# Recognition of an acidic surface on a Rieske domain

The target is a Rieske domain-containing protein from Actinomycetes. The site considered here spans strands, loops and helical segments, and combines many acidic side chains with a tyrosine, several valines and accessible backbone groups.

Target sequence: MSDTEEGWCALTDASEVEEDDVVCVNLRGHAYAVFNIGGDYYVTDDCCTHQEASLSEGYVQDDTVECPRHQGVFHIPTGKAMGPPLTRPLRVHQARVDHGKVWVRVSE

The binder is an antibody Fv, made of the variable domains of a heavy chain (HC) and a light chain (LC).

Starting sequences: VH: QVQLVQSGAEVKKPGASVKVSCKAFGYTFTHYYIHWVRQAPGQGLEWVGWIKASSGDTNYAQKFQGRVTMTRDTSISTAYMELSRLRSDDTAVYYCARSSNTRHPMSIWGQGTMVTVSS VL: DIQMTQSPSSVSASVGDRVTIACRASESIRNYLNWYQQRPGKAPQLLIYAASKLRSGVPSRFSGSGSGTDFTLTINSLQPEDFATYYCQQSYSSTGTFGGGTKLEIK

The predicted pose of the binder on its target:
Amino acid sequence: MSDTEEGWCALTDASEVEEDDVVCVNLRGHAYAVFNIGGDYYVTDDCCTHQEASLSEGYVQDDTVECPRHQGVFHIPTGKAMGPPLTRPLRVHQARVDHGKVWVRVSE
Amino acid sequence: QVQLVQSGAEVKKPGASVKVSCKAFGYTFTHYYIHWVRQAPGQGLEWVGWIKASSGDTNYAQKFQGRVTMTRDTSISTAYMELSRLRSDDTAVYYCARSSNTRHPMSIWGQGTMVTVSS
Amino acid sequence: DIQMTQSPSSVSASVGDRVTIACRASESIRNYLNWYQQRPGKAPQLLIYAASKLRSGVPSRFSGSGSGTDFTLTINSLQPEDFATYYCQQSYSSTGTFGGGTKLEIK
């Protein structure tokens, strides 16, 4: 059951995501937010858990992103909701940088 | 290498229109916004508007409402700005610049396109 | 629209000097303030974002500070290549307005 054959899909070139910034990448019908935080890369769902808003349209500061709709804040490395109005964490996916690309681990 | 390359200089008469192009290289065009910023000779920078490359949504400075149209062609990674009913005070260098979204800075700029409006 | 006021409009200084440039917003923009450097005949280049964060490759003699409505760009130990015009720009609203610019002239 847990023996997953699948692993990693490439999302984008690492160089495409500027430091302290974010881009949206669609893969297999799912929108991902790809963050570059001080040279470390993180991948989350792009959709804010409070309201349907795009986190890639939000404001990245240090290791947080502020949702564009209502200014709710997530901690990017963990997905933690940093207070009201947010109550649910953001899904953070397994990600790595390899051969100059950002990869995400997808489940089948 | 990431860059924005703009079309060449234009000379126009008052009342004409001009269309400036901005071609993106080295990145995924649809991931970004393209801003247009102009600079009259000896003057400061003036924001004209932006276009979201993925959707074509636009936002224009109120000063240019009704005279500016921004479009893009995603198949050739190119953004366009058209300014109509030109006046002599539209003489400026017109820059394109990209940002990841409207809250982040304009991190990459084109080389500029001189538009001269003279009788 | 949010109005951005820069001062001074120009400044003359010697190599090695400390130079300070001010930018004021007509309403709070929190820390959504960016600084650009424009050398003569060139396109602007991003220098500082989020009021105080240096873009990669920008020398540490540049620093930014402020929040809300009042912001400062500081150049410590001015170098010849710093001869340029500097612009602040707010990205708090979707209209992205610029300050009027400050021309730095080296004596």

Numbering runs sequentially along each chain shown, and residues without an HC or LC label belong to the target. All structures and binding effects described here come from computation, and none is measured. Each variant is compared with the parent sequence, meaning the best design up to that point.

In the starting model, the first HC loop meets Glu16 and Glu57, while the third reaches Glu18, Asp21 and the stretch from Ser56 to Val60. The LC contacts Asp20, Tyr59, Gln61, Asp62 and Glu66.

## Polar contacts around Tyr59 and Asp21

The LC Asn31His variant's predicted affinity for the target decreases. The asparagine hydrogen-bonds to Gln61 and, through its own backbone, to Tyr59. Histidine only grazes these residues, and HC Arg103 also stops resting against Tyr59. The bulkier ring may fit this spot less well than the amide.

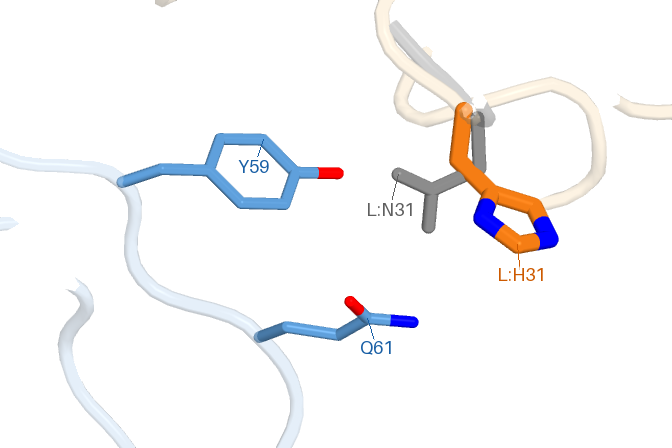
LC Asn31His is shown beside Tyr59 and Gln61, with the old side chain in gray, the new one in orange and target residues in blue. Only one of the repeated predictions is pictured each time, with dashes for its possible hydrogen bonds; only those that persist from model to model count as bonds in the text.

If you make HC Ser100Arg in this binder, predicted binding goes down sharply. The serine hydrogen-bonds to Asp21, and although arginine could in principle pair with that carboxylate, the variant cannot be placed reliably on the target. A likely reason is that the position lacks room for so long a side chain.

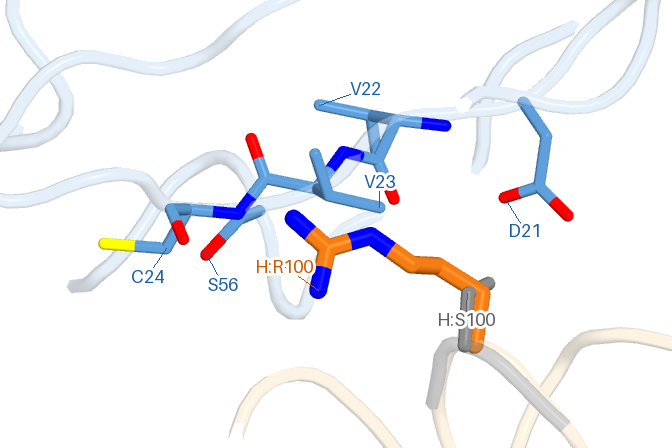
HC Ser100Arg is overlaid on the parent's pose, near Asp21, Val22, Val23, Cys24 and Ser56.

With LC Tyr92Asn in place, the binder is expected to bind the target worse. The tyrosine makes only glancing contact with Gln71, whereas the asparagine forms a hydrogen bond from its backbone to Tyr59. However, HC His104 loses its packing against Tyr59 and Val60, along with its bond to the Val60 backbone. These losses in the other chain appear to outweigh the local gain.

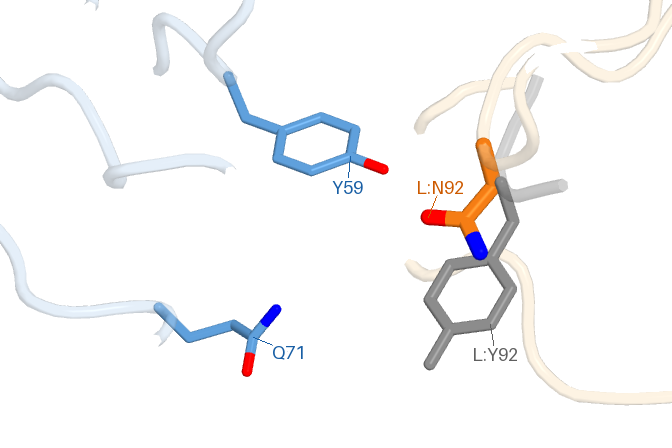
LC Tyr92Asn is shown with target residues Tyr59 and Gln71.

## The heavy chain at Glu16 and Glu18

Judging by the prediction, HC Ser107Asn probably leaves the binder holding the target less tightly. Serine hydrogen-bonds to Glu18, and asparagine keeps that bond while also packing against the glutamate. The contacts do not explain the decline.

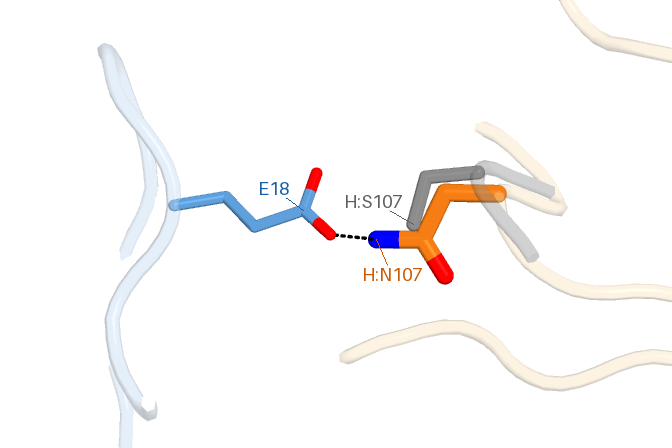
HC Ser107Asn is shown next to target Glu18.

With HC Tyr32Arg, the modelled complex seems more loosely bound. Both residues hydrogen-bond to the Glu16 backbone, but arginine trades the ring's contact with Val23 for a salt bridge to Asp21. Elsewhere, HC Asn101 gains a bond to the Glu57 backbone, and HC Arg103 leaves Tyr59 to pair with Glu66. HC His31 loses its bond to Glu16, and HC His104 its packing against Asp21. The new charge pairs apparently fail to compensate for the disturbed fit.

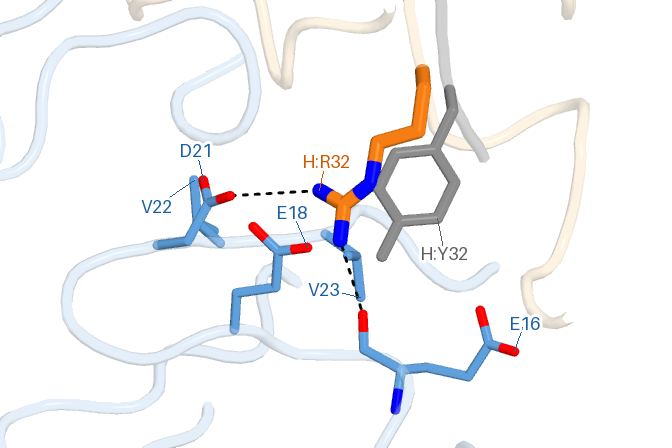
HC Tyr32Arg is shown among Glu16, Glu18, Asp21, Val22 and Val23.

For this binder, HC Arg98Ala is predicted to hinder binding severely. The arginine forms a salt bridge with Glu18, and with alanine there the model finds no dependable binding arrangement. The charge pair may be an anchor, though the arginine could also support the base of the third HC loop. The starting design remains the parent sequence.

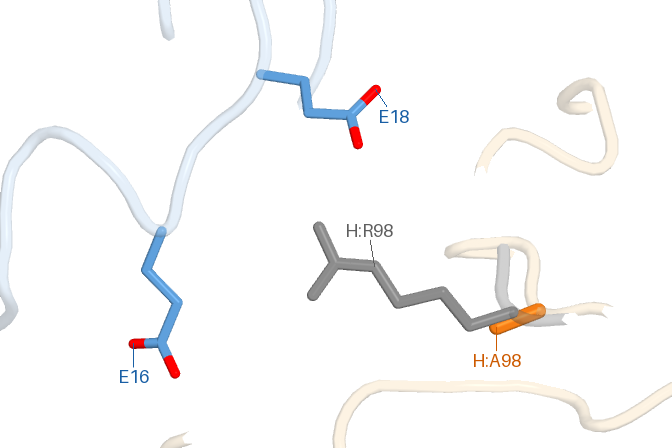
HC Arg98Ala is shown with target residues Glu16 and Glu18.

## Side-chain packing at Tyr59 and Glu18

The LC Tyr32Ile variant's predicted affinity for the target increases. The tyrosine lies against Tyr59 and hydrogen-bonds to Glu66. Isoleucine keeps only the Tyr59 contact, and Glu66 now forms a salt bridge with HC Arg103, while LC Asn31 loses its bonds to Tyr59 and Gln61. A smaller nonpolar side chain may preserve the packing while freeing the glutamate for a charged partner. The mutation is carried forward in the parent sequence.

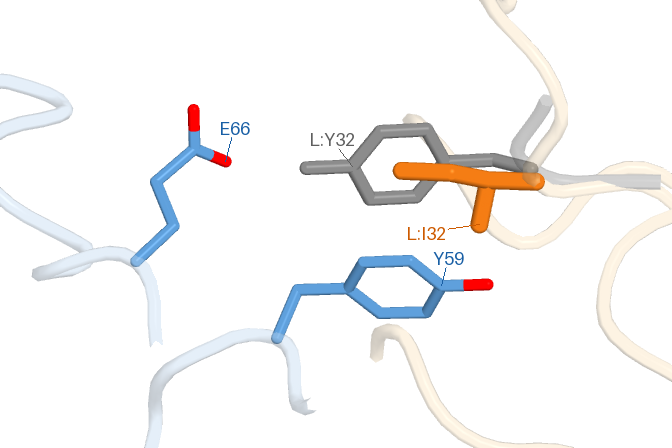
LC Tyr32Ile is shown beside target residues Tyr59 and Glu66.

If you make HC Ser107Thr in this new parent, predicted binding stays about level. Threonine retains the hydrogen bond to Glu18 and adds packing against it. LC Arg55 also pairs with Glu18, and LC Asn31 regains its bond to Gln61. A small hydroxyl side chain seems to suit the position, but the extra contacts bring no clear benefit, and serine stays.

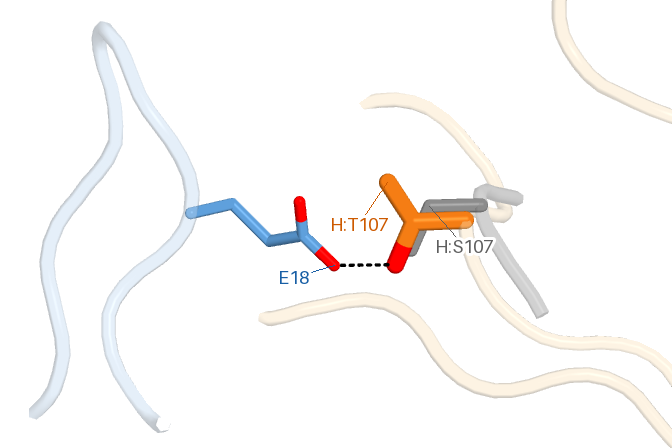
HC Ser107Thr is shown next to target Glu18.

## The heavy chain between Glu57 and Asp21

With HC Asn101Tyr in place, the binder is expected to bind the target far worse. The asparagine lies against Glu57 and hydrogen-bonds to the backbone of Ser56 and Gly58. Tyrosine presses against Glu57 and Gly58 without making those bonds. HC Tyr33 also loses its hold on Glu57, and HC His104 its bond to Val60, although LC Lys53 gains a salt bridge to Asp20. The large ring probably disrupts a close fit between amide and backbone.

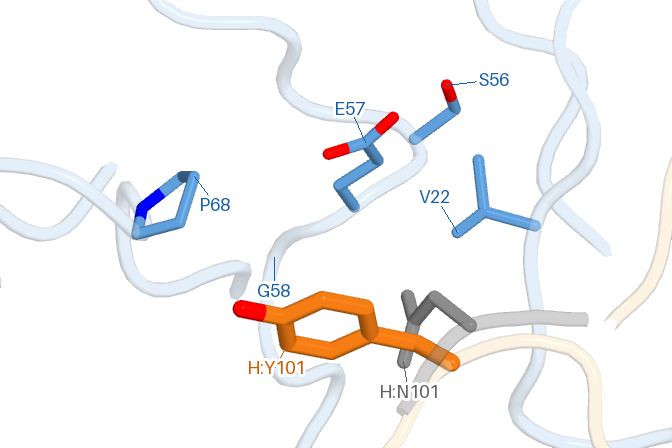
HC Asn101Tyr is shown among Val22, Ser56, Glu57, Gly58 and Pro68.

In the model, HC Tyr33Asn leaves the binder gripping the target less tightly. Tyrosine both packs against Glu57 and hydrogen-bonds to it, whereas asparagine makes no lasting contact with the target. It is presumably too short to span the gap.

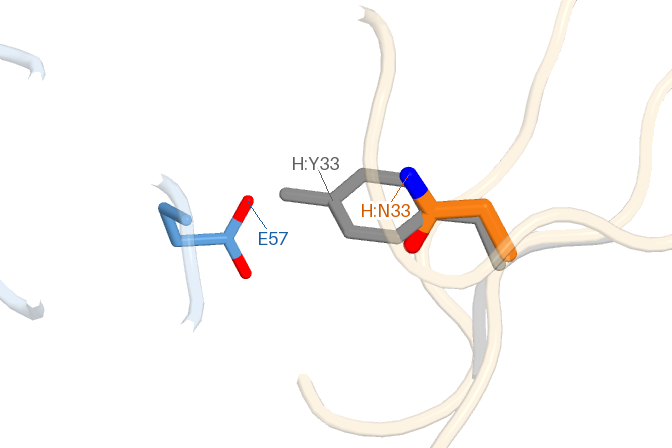
HC Tyr33Asn is shown with target Glu57.

With HC Ser100Gly, the predicted complex seems more loosely bound. Lacking the hydroxyl, the residue loses its hydrogen bond to Asp21 and merely brushes it. Also lost are the HC Tyr32 contact with Val23, the HC Arg103 salt bridge to Glu66 and the HC His104 bond to Val60. Serine may therefore help to steady a loop that glycine makes more flexible.

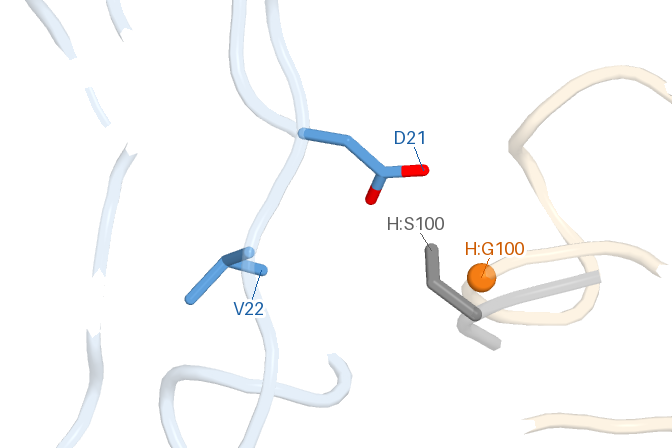
HC Ser100Gly is shown beside target residues Asp21 and Val22.

For this binder, now carrying LC Ile32, HC Ser100Arg is again predicted to hinder binding severely. The serine that bonds to Asp21 is gone, and no trustworthy model of the complex emerges. Together with the glycine variant, this suggests that the position needs both small size and a hydrogen-bonding group.

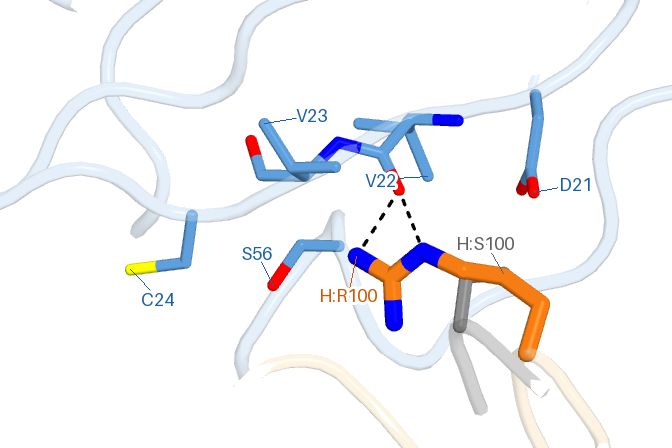
HC Ser100Arg is shown with Asp21, Val22, Val23, Cys24 and Ser56.

The HC Asn101His variant's computed affinity for the target decreases greatly. Histidine still lies against Glu57, but bonds to that residue's backbone in place of those of Ser56 and Gly58. In the first HC loop, HC Thr28 and HC His31 lose hydrogen bonds to Glu16, and HC Tyr32 parts from Val23. The altered bonding geometry may shift the binder enough to loosen contacts some distance away.

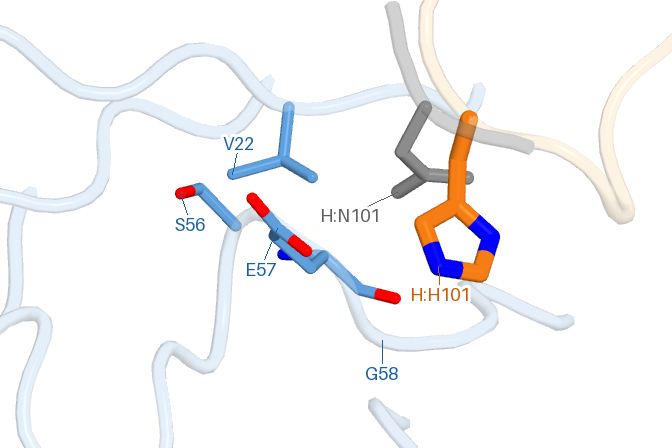
HC Asn101His is shown among Val22, Ser56, Glu57 and Gly58.

## Tyr59 and the acidic run from Glu18 to Asp21

If you make LC Ile32Arg in this binder, predicted binding goes down steeply. Arginine packs against Tyr59 as isoleucine does, and LC Asn31 gains bonds to Tyr59 and Gln61. Yet HC Arg103 loses both Tyr59 and Glu66, and HC His31 loses a bond that it makes to the Cys24 backbone in the parent. The new arginine plausibly crowds or repels HC Arg103, which would make its charge a liability even on an acidic target.

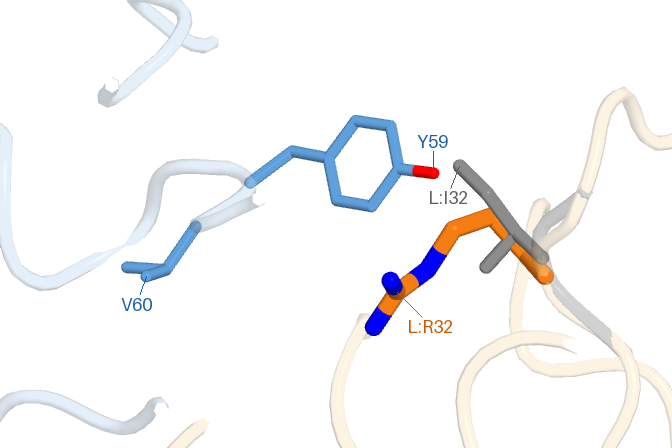
LC Ile32Arg is shown beside target residues Tyr59 and Val60.

With HC Pro105Arg in place, the binder is expected to bind the target far better. Proline has no persistent contact with the target. Arginine lies against Asp21, forms a salt bridge with it and hydrogen-bonds to the backbone of Glu19 and Asp20. LC Asn31 also gains a bond to Tyr59, while HC Thr28 loses its side-chain bond to Glu16 and HC His31 its bond to Cys24.

The gain probably comes from placing a positive group rich in hydrogen-bond donors against a carboxylate and backbone carbonyls, at a position with no steady contact to sacrifice. The mutation joins LC Tyr32Ile in the parent sequence.

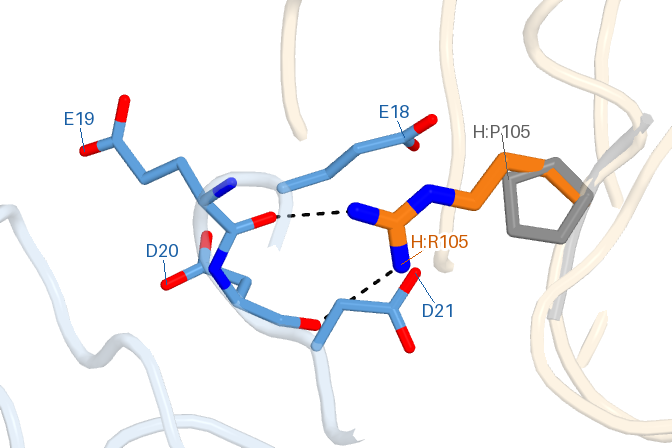
HC Pro105Arg is shown with Glu18, Glu19, Asp20 and Asp21.

## The helical segments at Glu16 and Glu57

By prediction, HC Gly26Thr probably leaves the binder holding the target about as tightly. Glycine and threonine alike only skim Glu16, and no other contact changes. The position appears peripheral, and the mutation is not kept.

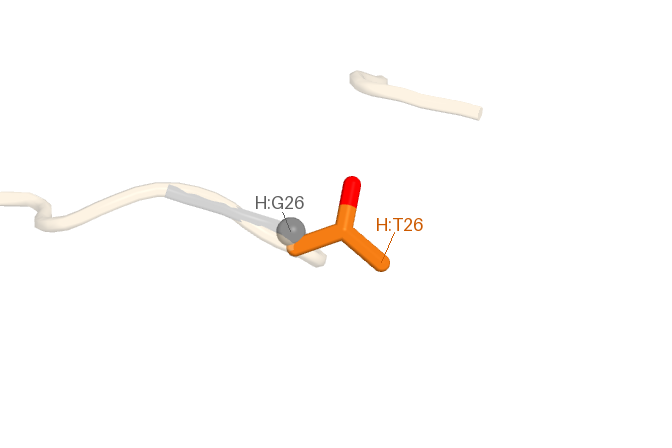
HC Gly26Thr is shown with no target residue near enough to be drawn.

With HC Asn101His added to the parent that carries HC Arg105, the modelled complex seems more loosely bound. Histidine again keeps the Glu57 packing and exchanges the backbone bonds at Ser56 and Gly58 for bonding at Glu57. This time the first HC loop keeps its contacts, and HC His31 regains its bond to Cys24. That may explain the smaller penalty, but asparagine is still preferred.

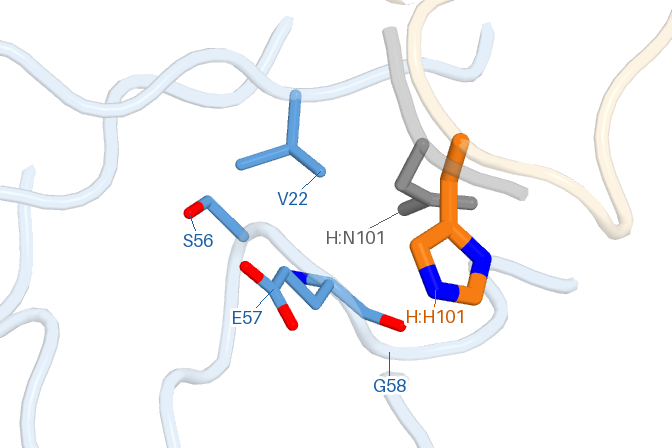
HC Asn101His is shown beside Val22, Ser56, Glu57 and Gly58.

## The interface as a whole

The best design carries LC Tyr32Ile and HC Pro105Arg. It is predicted to bind far better than the starting design, and its interface is modelled with confidence.

Final sequences: VH: QVQLVQSGAEVKKPGASVKVSCKAFGYTFTHYYIHWVRQAPGQGLEWVGWIKASSGDTNYAQKFQGRVTMTRDTSISTAYMELSRLRSDDTAVYYCARSSNTRHRMSIWGQGTMVTVSS VL: DIQMTQSPSSVSASVGDRVTIACRASESIRNILNWYQQRPGKAPQLLIYAASKLRSGVPSRFSGSGSGTDFTLTINSLQPEDFATYYCQQSYSSTGTFGGGTKLEIK

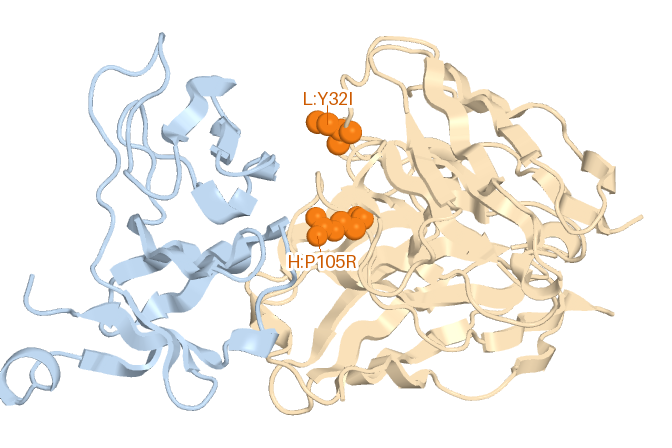
The whole final complex is shown with the target in pale blue, the binder in pale orange and the side chains of LC Ile32 and HC Arg105 as orange spheres.

The predictions favor an interface built around the third HC loop, with positive charge at particular places: HC Arg98 against Glu18, HC Arg105 against Asp21 and the neighbouring backbone, and HC Arg103 against Glu66. Between these they favor compact polar residues, namely serine at HC 100 for Asp21 and asparagine at HC 101 for the Ser56 and Gly58 backbone. Serine or threonine serves at HC 107. HC His104 is never mutated, but several poorer variants disturb its contacts.

Around that loop, the models prefer tyrosines at HC 32 and HC 33 to reach Val23 and Glu57, asparagine over histidine at LC 31, and tyrosine over asparagine at LC 92. At LC 32 they favor a moderately sized nonpolar residue that touches Tyr59 and leaves Glu66 available to HC Arg103.

The predictions argue against removing HC Arg98, putting rings at HC 101 or glycine at HC 100, and adding positive charge simply because the site is acidic. Arginine fares badly at HC 100, HC 32 and LC 32, where it replaces residues already engaged with the target. It is favored at HC 105, where it brings a previously idle position into contact with the acidic surface.